Designing an antibody Fv against HPr

The target is the phosphocarrier protein HPr from Clostridia: MVSEKVIVLNPTGLHARPAAQLIKTAAQFKSHIIISKDNQQGSAKSLIALLGLGIRQGTEITVMAEGPDEEDALSSLIELIRSGFGELKSY

The starting Fv, with its heavy chain (HC) and light chain (LC) each numbered sequentially: VH: EVQLVESGGGLVQPGGSLRLSCAASGFNLISYAIHWVRQAPGKGLEWVASILTAAGLPYYADSVKGRFTISADTSKNTAYLQMNSLRAEDTAVYYCARMVFLPTLPRLKPYWGQGTLVTVSS VL: DIQMTQSPSSLSASVGDRVTITCRASQSIDDELAWYQQKPGKAPKLLIYSATNLASGVPSRFSGSRSGTDFTLTISSLQPEDFATYYCQQTGIYSPPWFTFGQGTKVEIK

Predicted structure:
């Protein structure tokens, strides 16, 4: 199992479009992937779970991956979250 | 072992087009962002473009926006940089790279290709 | 955008000298900075990651330090193979552009 903390930087947080992008990315991996906020957890492959976490701009979350491709999964998801899901401006 | 091999460089006239390829081996391209960094002769390193391959999200430096397109074909484990409307200032060695700097994954270190030269000259 | 200002642009030194190269970030990047060495015709080689951590296989004469947004690469006793160009790189992802590099420092034989 591997994990990494990351701060959500994009203005809309993990609302519908960013959550869908995160699910699309997570679904490409065999590992179990869990998003954790404070005392709450949810599968990165479940839209209802992700929306239920109430993750917004500035929220620190933990991404955890466990399985045969756990390092690849963690790296891919952290890069997506740190990039801001295409909502961050380059200036 | 992780390897990145650039190809497709060459001599092209101003206003022309060229497509660079970055063939990856030793890892699945879908799992990592791929970056293009260029270096003009005698000059420093300049980031050009990046793609989050799983999400299909591209990012560009201002100097190349609207002229360059980064893409990836995960079935061929290859990234591409389509360069249109080339200018003399685009003359450089172009590197592709996988750059990961995660504290919890210290074994994931940066890998650079050997570069491919693009010369834009009349 | 994060700008990386590297100094000096070049320096001349003798074998055995202590060499110091500085890189300043235009805003806080925590310790998310790397140092590279580049020799002519070669891709950059990682020396230091996370501001202070020596990369595998890099000689211990190389070290990195941080004070706020100021970062320093030190070569404690310059060797013949250390004549090269050095770059700092911001390695964090706070917003595009993803990575920015310092302008480079060329270390030449005196």
């Amino acid at each position: 199992m591997v994990s990494e903390k990351v701060i959500v930087l994009n203005p809309t947080g993990l609302h519908a479009r960013p959550a869908a992008q995160l699910i699309k990315t997570a679904a490409q991996f065999k590992s179990h992937i869990i998003i954790s906020k404070d005392n709450q957890q949810g599968s990165a492959k479940s839209l209802i779970a992700l929306l239920g976490l109430g993750i917004r701009q500035g929220t620190e979350i933990t991404v955890m991956a466990e399985g045969p491709d756990e390092e690849d999964a963690l790296s891919s998801l952290i890069e997506l979250i740190r990039s801001g899901f295409g909502e961050l401006k380059s200036y | 072992e992780v390897q990145l091999v650039e190809s497709g460089g060459g001599l092209v006239q101003p206003g022309g087009s060229l497509r660079l390829s970055c063939a990856a081996s030793g890892f699945n391209l879908i799992s990592y962002a791929i970056h293009w960094v260029r270096q003009a002769p005698g000059k420093g390193l300049e980031w050009v473009a990046s793609i989050l391959t799983a999400a299909g999200l591209p990012y560009y430096a201002d100097s190349v926006k609207g002229r360059f397109t980064i893409s990836a074909d995960t079935s061929k484990n290859t990234a591409y940089l389509q360069m249109n409307s080339l200018r003399a200032e685009d003359t450089a060695v172009y590197y592709c790279a996988r750059m990961v700097f995660l504290p919890t994954l210290p074994r994931l270190k940066p890998y650079w290709g050997q570069g491919t030269l693009v010369t834009v000259s009349s | 955008d994060i700008q990386m200002t590297q100094s000096p642009s070049s320096l001349s030194a003798s074998v055995g000298d202590r060499v110091t190269i500085t890189c300043r970030a235009s805003q806080s990047i925590d310790d998310e900075l790397a140092w590279y060495q580049q020799k002519p015709g070669k891709a950059p080689k990682l020396l230091i990651y996370s501001a202070t951590n020596l990369a595998s296989g890099v000689p211990s004469r190389f070290s990195g330090s941080r004070s706020g947004t100021d970062f320093t690469l030190t070569i404690s006793s310059l060797q013949p193979e250390d004549f090269a160009t050095y770059y700092c790189q911001q390695t964090g992802i706070y917003s595009p552009p993803w990575f920015t590099f310092g302008q480079g420092t060329k270390v030449e034989i005196k």

All structures and outcomes here are computed predictions, and none has been tested by experiment.

The first trial mutates L to F at HC position 105 and I to F at LC position 93, and it ranks far lower than the start. HC L105 packs against target V2, E71 and L74, and LC I93 against target R82. Larger rings may crowd either site, but the variant has no reliable pose to inspect.

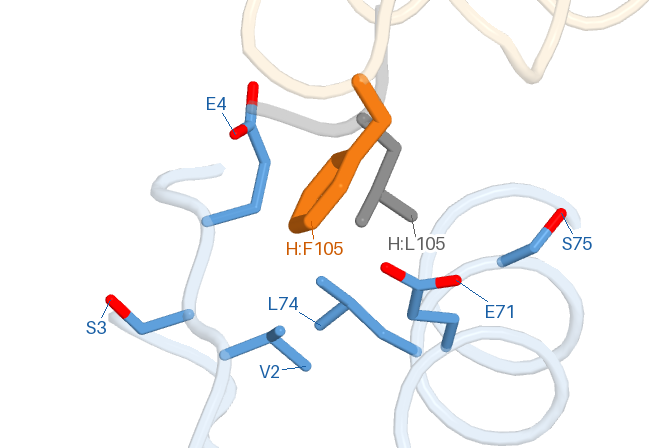
HC L105F near target V2, E4, E71 and L74, with old side chains in gray, new ones in orange and the target in blue. Each close-up shows one of several predicted models, with close polar atoms joined by dashes; the description keeps to bonds found in a majority of the models.

Trial 2 changes A to N at HC position 33 and W to R at LC position 98. The design ranks far lower. HC A33 hydrogen-bonds to target E79 through its backbone, so a larger side chain may only get in the way. Arginine also replaces the flat ring that rests on target S83. The new placement is uncertain.

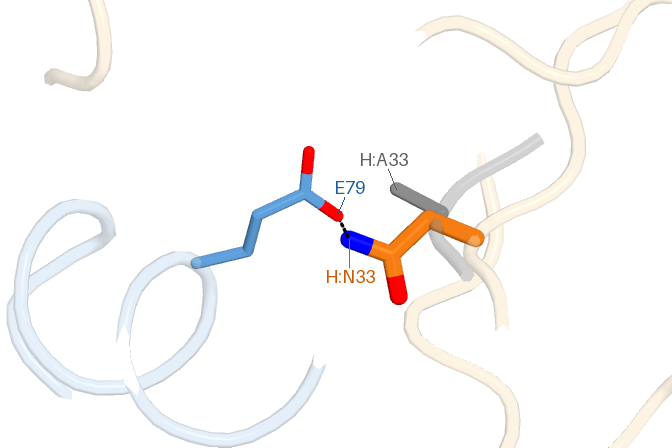
HC A33N beside target E79.

Trial 3 combines S to L at HC position 31, Y to D at HC position 32 and Y to A at LC position 94, and ranks far lower. HC S31 touches target F29 and D72, and HC Y32 hydrogen-bonds to D72, while LC Y94 has no lasting contact. No dependable pose emerges, though aspartate beside D72 could bring repulsion.

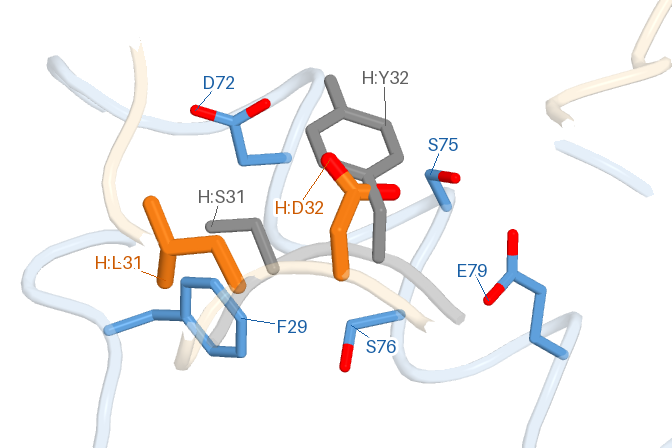
HC S31L and Y32D with target F29, D72, S75 and E79.

In trial 4, I to T at HC position 30, A to N at HC position 54 and I to Q at LC position 93 give a far lower rank. The original residues lie against target Q28, T25 and R82, respectively. All become polar at once, and with the pose unresolved, the cause cannot be singled out.

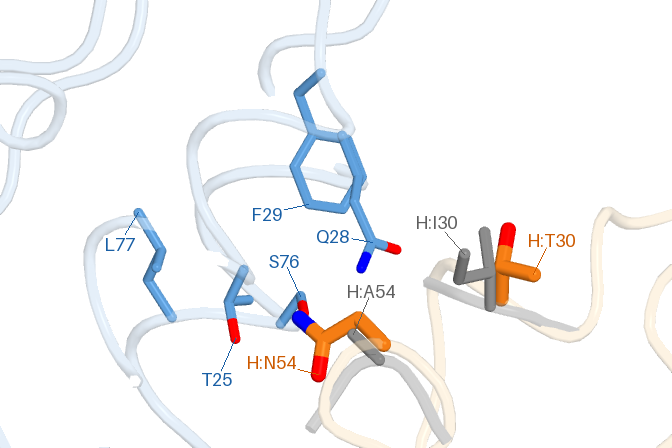
HC A54N and I30T, overlaid on the earlier pose, near target T25, Q28 and F29.

Trial 5 makes L to T at HC position 108 and S to W at LC position 95. It ranks far lower. HC L108 only grazes target S75, while LC S95 sits against target L88. Tryptophan may be too bulky there, although the model cannot place the variant with confidence.

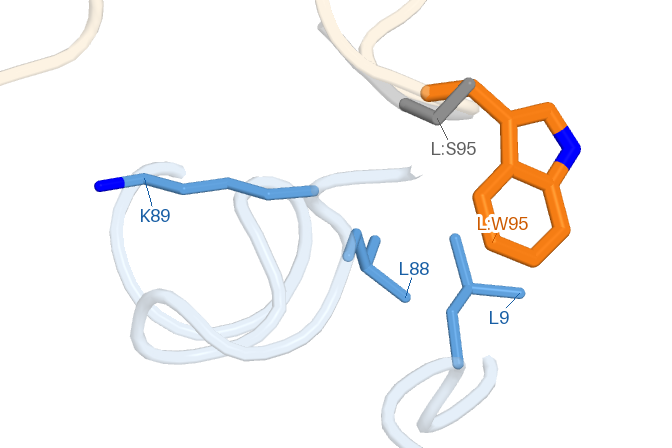
LC S95W near target L9, L88 and K89.

With S to T at LC position 95 and P to T at LC position 97, trial 6 ranks lower. The serine contacts target L88, and the proline brushes target S90. Adding a branch and removing a rigid proline might reshape this loop, but the pose is too uncertain to tell.

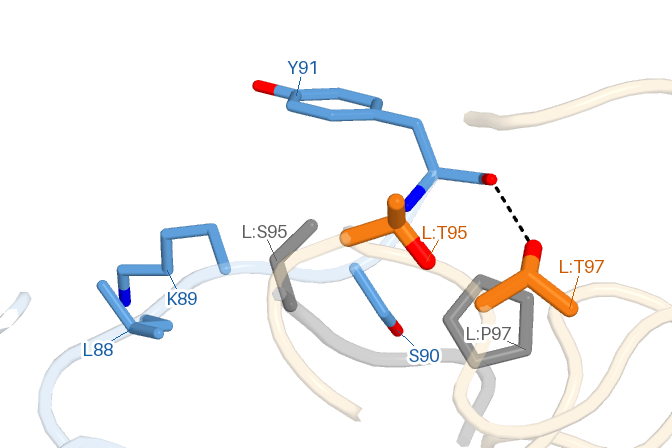
LC S95T and P97T beside target L88 through Y91.

Trial 7 mutates P to T at HC position 58 and I to F at LC position 93. It ranks far higher and replaces the start as the best design so far. LC F93 keeps the packing on target R82 and extends it to S83, plausibly because a ring offers a broader surface. HC F101 gains a backbone hydrogen bond to R82, while HC L52 leaves target E79. HC position 58 makes no steady contact either way, but could matter through loop shape. LC F93 also appeared in trial 1, which casts suspicion on HC F105 there.

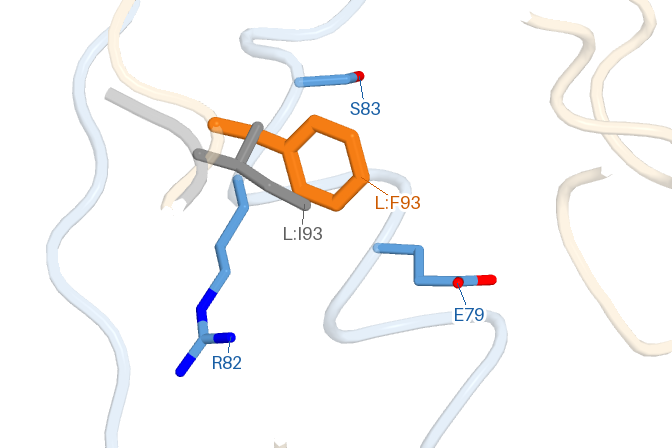
LC I93F with target E79, R82 and S83.

Trial 8 changes only L to P at HC position 102 and ranks far lower. The leucine packs on target E4, S75 and I78. Proline shortens that reach and constrains the backbone, either of which could explain why a well-defined pose is lost.

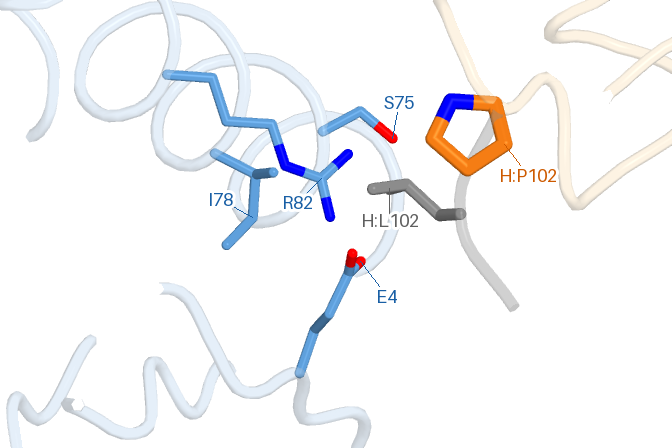
HC L102P near target E4, S75, I78 and R82.

Trial 9 makes I to T at HC position 30 alone. The variant ranks higher and is carried forward. Isoleucine merely rests on target Q28, whereas threonine hydrogen-bonds to it through side chain and backbone, a likely better match for an amide. HC S31 trades packing on target D72 for a backbone hydrogen bond to S76, and HC L102 reaches target L74. The drop in trial 4 therefore probably came from its other mutations.

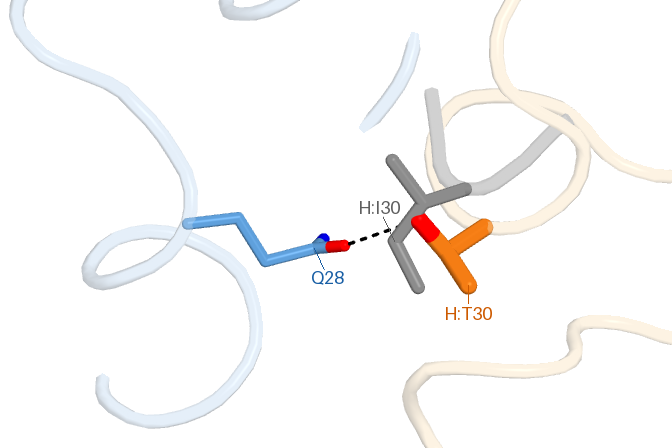
HC I30T beside target Q28.

Trial 10 pairs Y to D at HC position 59 with S to Y at LC position 95, and the rank is far lower. HC Y59 both packs against and hydrogen-bonds to target S83 and G86, which a short aspartate is unlikely to reproduce. LC position 95 again grows beside target L88. No trustworthy pose results.

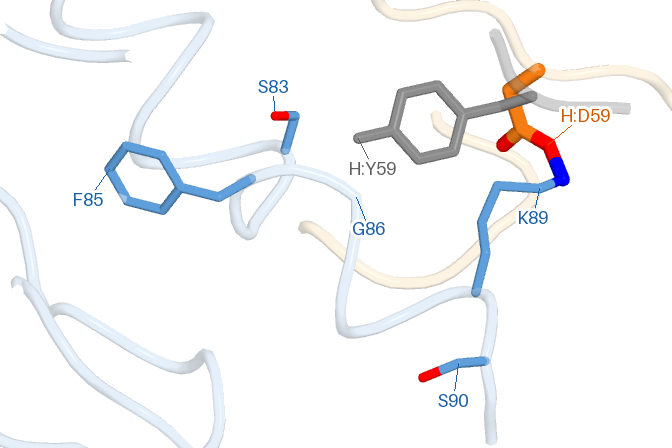
HC Y59D near target S83, F85 and G86.

Y to I at HC position 59 and T to H at HC position 104 leave trial 11 ranked far lower. Isoleucine lacks the hydroxyl that tyrosine offers target S83 and G86, and histidine may upset the hydrogen bonds of HC T104 to target S3 and E4. The placement is again unreliable.

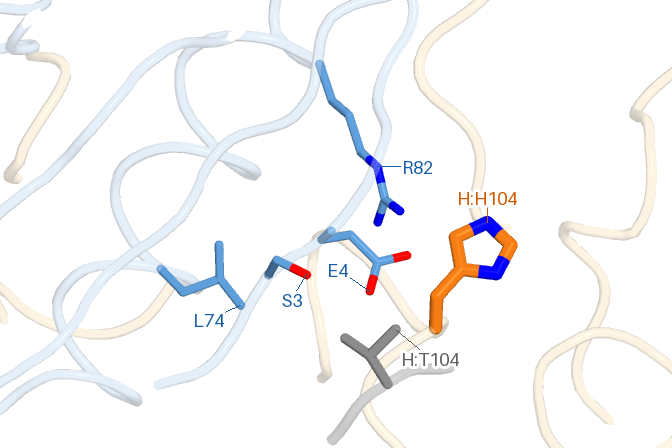
HC T104H, overlaid on the earlier pose, with target S3, E4, L74 and R82.

Trial 12 changes Y to H at HC position 32 and P to G at LC position 96. It ranks higher, and both mutations stay. The smaller polar ring still packs on target D72, but now hydrogen-bonds to S75 instead and touches E79. HC V100 also meets S75. Glycine gives up most of the proline's contact with target K89 and S90, and HC T104 loses its backbone bond to target E4. These exchanges do not clearly explain the gain.

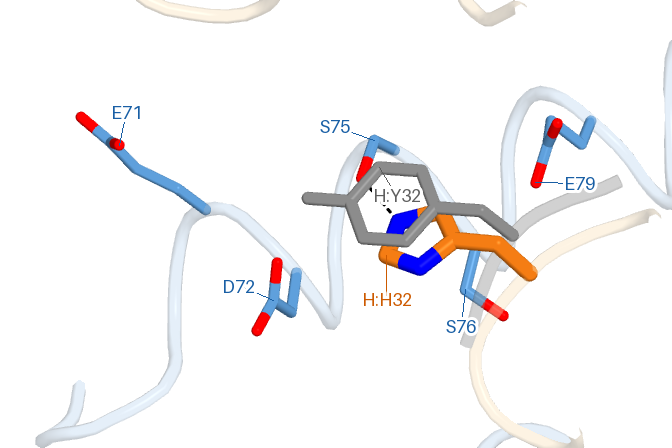
HC Y32H among target D72, S75, S76 and E79.

Trial 13 makes A to I at HC position 33 and S to V at LC position 95, and ranks far lower. HC I33 presses on target E79 in place of the backbone hydrogen bond, while LC V95 only skims target Y91. HC Y59 loses packing on target S83 and its bond to G86, suggesting that the added bulk shifts the interface.

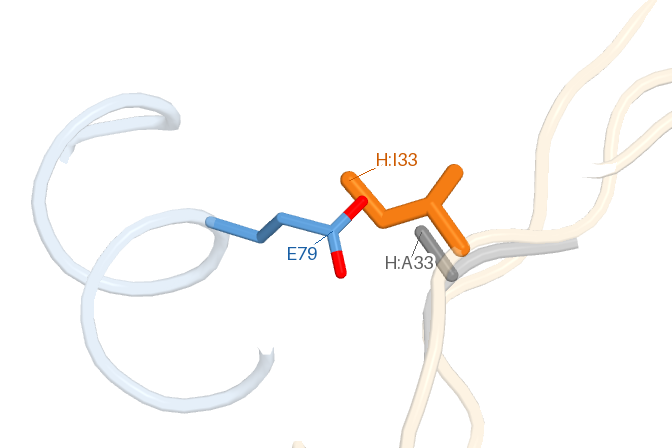
HC A33I beside target E79.

In trial 14, L to N at HC position 57 and T to N at HC position 58 rank far lower. HC L57 packs on target Q21 and F85. Asparagine hydrogen-bonds to Q21 but abandons the nonpolar contact with F85, probably a poor trade. HC position 58 still has no steady contact.

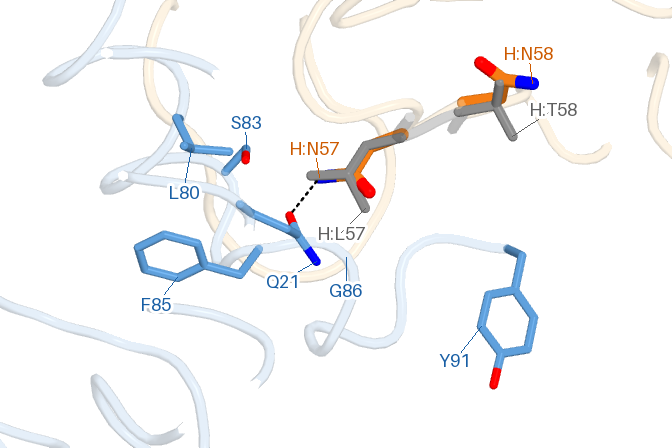
HC L57N and T58N near target Q21, L80 and F85.

Trial 15 changes T to L at HC position 30, and the design ranks lower. Hydrogen bonding to target Q28 reverts to simple packing, and a new bond from HC H32 to target D72 does not compensate. Together with trial 9, this suggests that Q28 prefers a small polar partner.

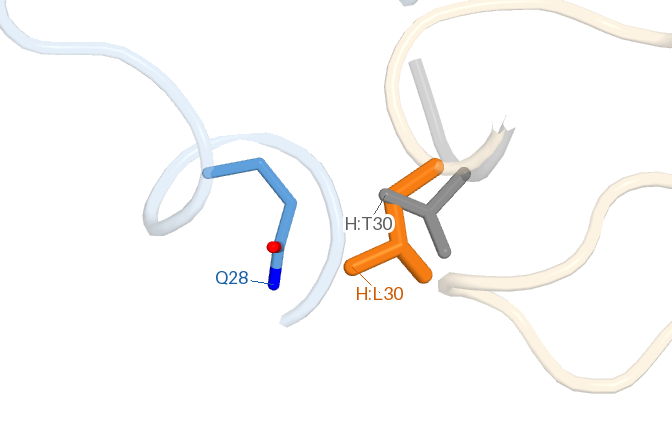
HC T30L beside target Q28.

Trial 16 combines S to N at HC position 31 with W to E at LC position 98. The result ranks far lower. HC N31 preserves the contacts with target F29 and S76, whereas LC E98 loses the packing on target S83, making the missing ring the likelier cause. HC H32 also switches its hydrogen bond from target S75 to D72.

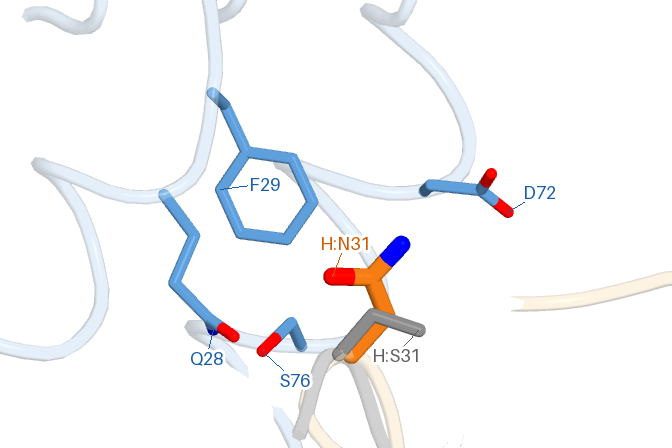
HC S31N with target Q28, F29, D72 and S76.

With L to F at HC position 57 and E to K at LC position 32, trial 17 ranks far lower. HC F57 adds target L80 and G86 to its packing, but LC K32 turns a salt bridge with target R82 into a meeting of positive charges. HC T30 also loses its hydrogen bonding to target Q28. Repulsion is a plausible cause, though the larger ring may contribute.

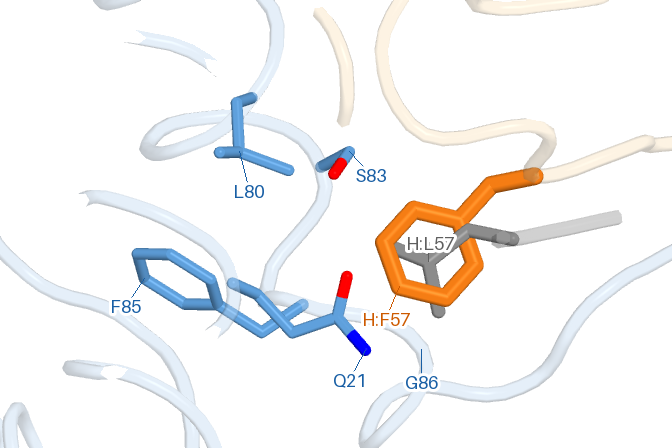
HC L57F near target Q21, L80, F85 and G86.

Trial 18 mutates S to R at HC position 31, P to L at HC position 103 and E to Y at LC position 32. It ranks higher, and all three are kept. HC R31 retains the contacts with target F29 and S76 and adds salt bridges to the acidic D69 and D72. HC L103 packs on target E4 and hydrogen-bonds to it through the backbone, where proline, which lacks a backbone NH, hardly made contact. LC Y32 replaces the salt bridge to target R82 with packing, so that bridge appears dispensable. Target E79 loses its bond to HC A33 but gains one from HC H35. The credit cannot be divided among the mutations.

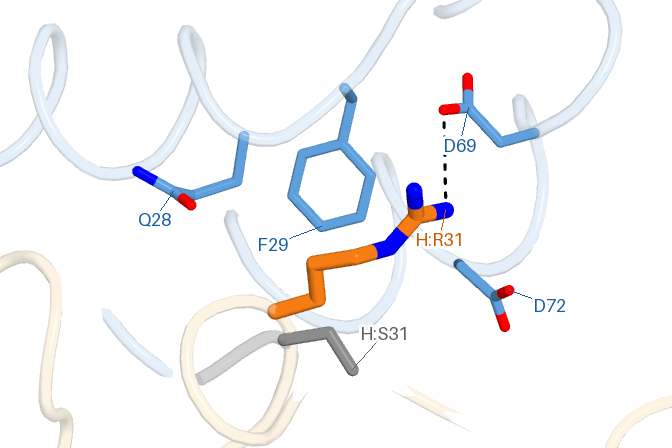
HC S31R near target Q28, F29, D69 and D72.

This design is the best overall, ranking far higher than the start with a confidently predicted interface: VH: EVQLVESGGGLVQPGGSLRLSCAASGFNLTRHAIHWVRQAPGKGLEWVASILTAAGLTYYADSVKGRFTISADTSKNTAYLQMNSLRAEDTAVYYCARMVFLLTLPRLKPYWGQGTLVTVSS VL: DIQMTQSPSSLSASVGDRVTITCRASQSIDDYLAWYQQKPGKAPKLLIYSATNLASGVPSRFSGSRSGTDFTLTISSLQPEDFATYYCQQTGFYSGPWFTFGQGTKVEIK

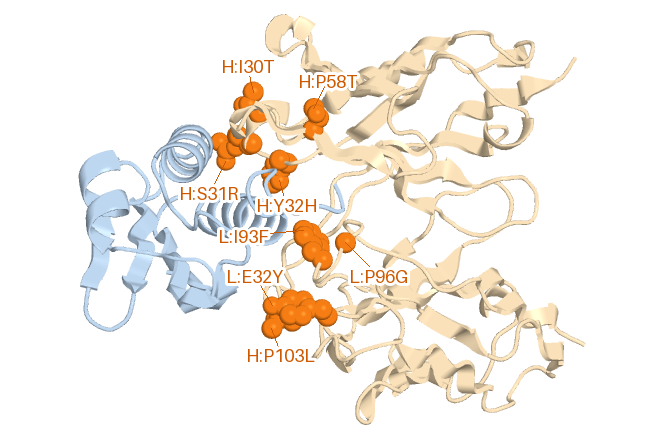
The whole final complex, with the target pale blue, the binder pale orange and side chains that differ from the start as orange spheres.

The predictions favor a binder that matches each patch of HPr. Target Q28 suits a small hydrogen-bonding residue, HC T30, and the acidic patch at target D69 and D72 suits HC R31 with HC H32 alongside. Leucines at HC positions 102 and 103 cover the surface around target E4 and I78, while HC L57 covers target F85. Around target R82, S83 and Y91, the favored partners are aromatic: HC Y59 and LC Y32, F93 and W98. Of these preferences, only those at HC positions 30 and 102 rest on single mutations.

The same predictions argue against proline at HC position 102 and, less directly, against enlarging HC A33 or LC S95, replacing HC Y59 or LC W98, and placing like charges beside target D72 or R82.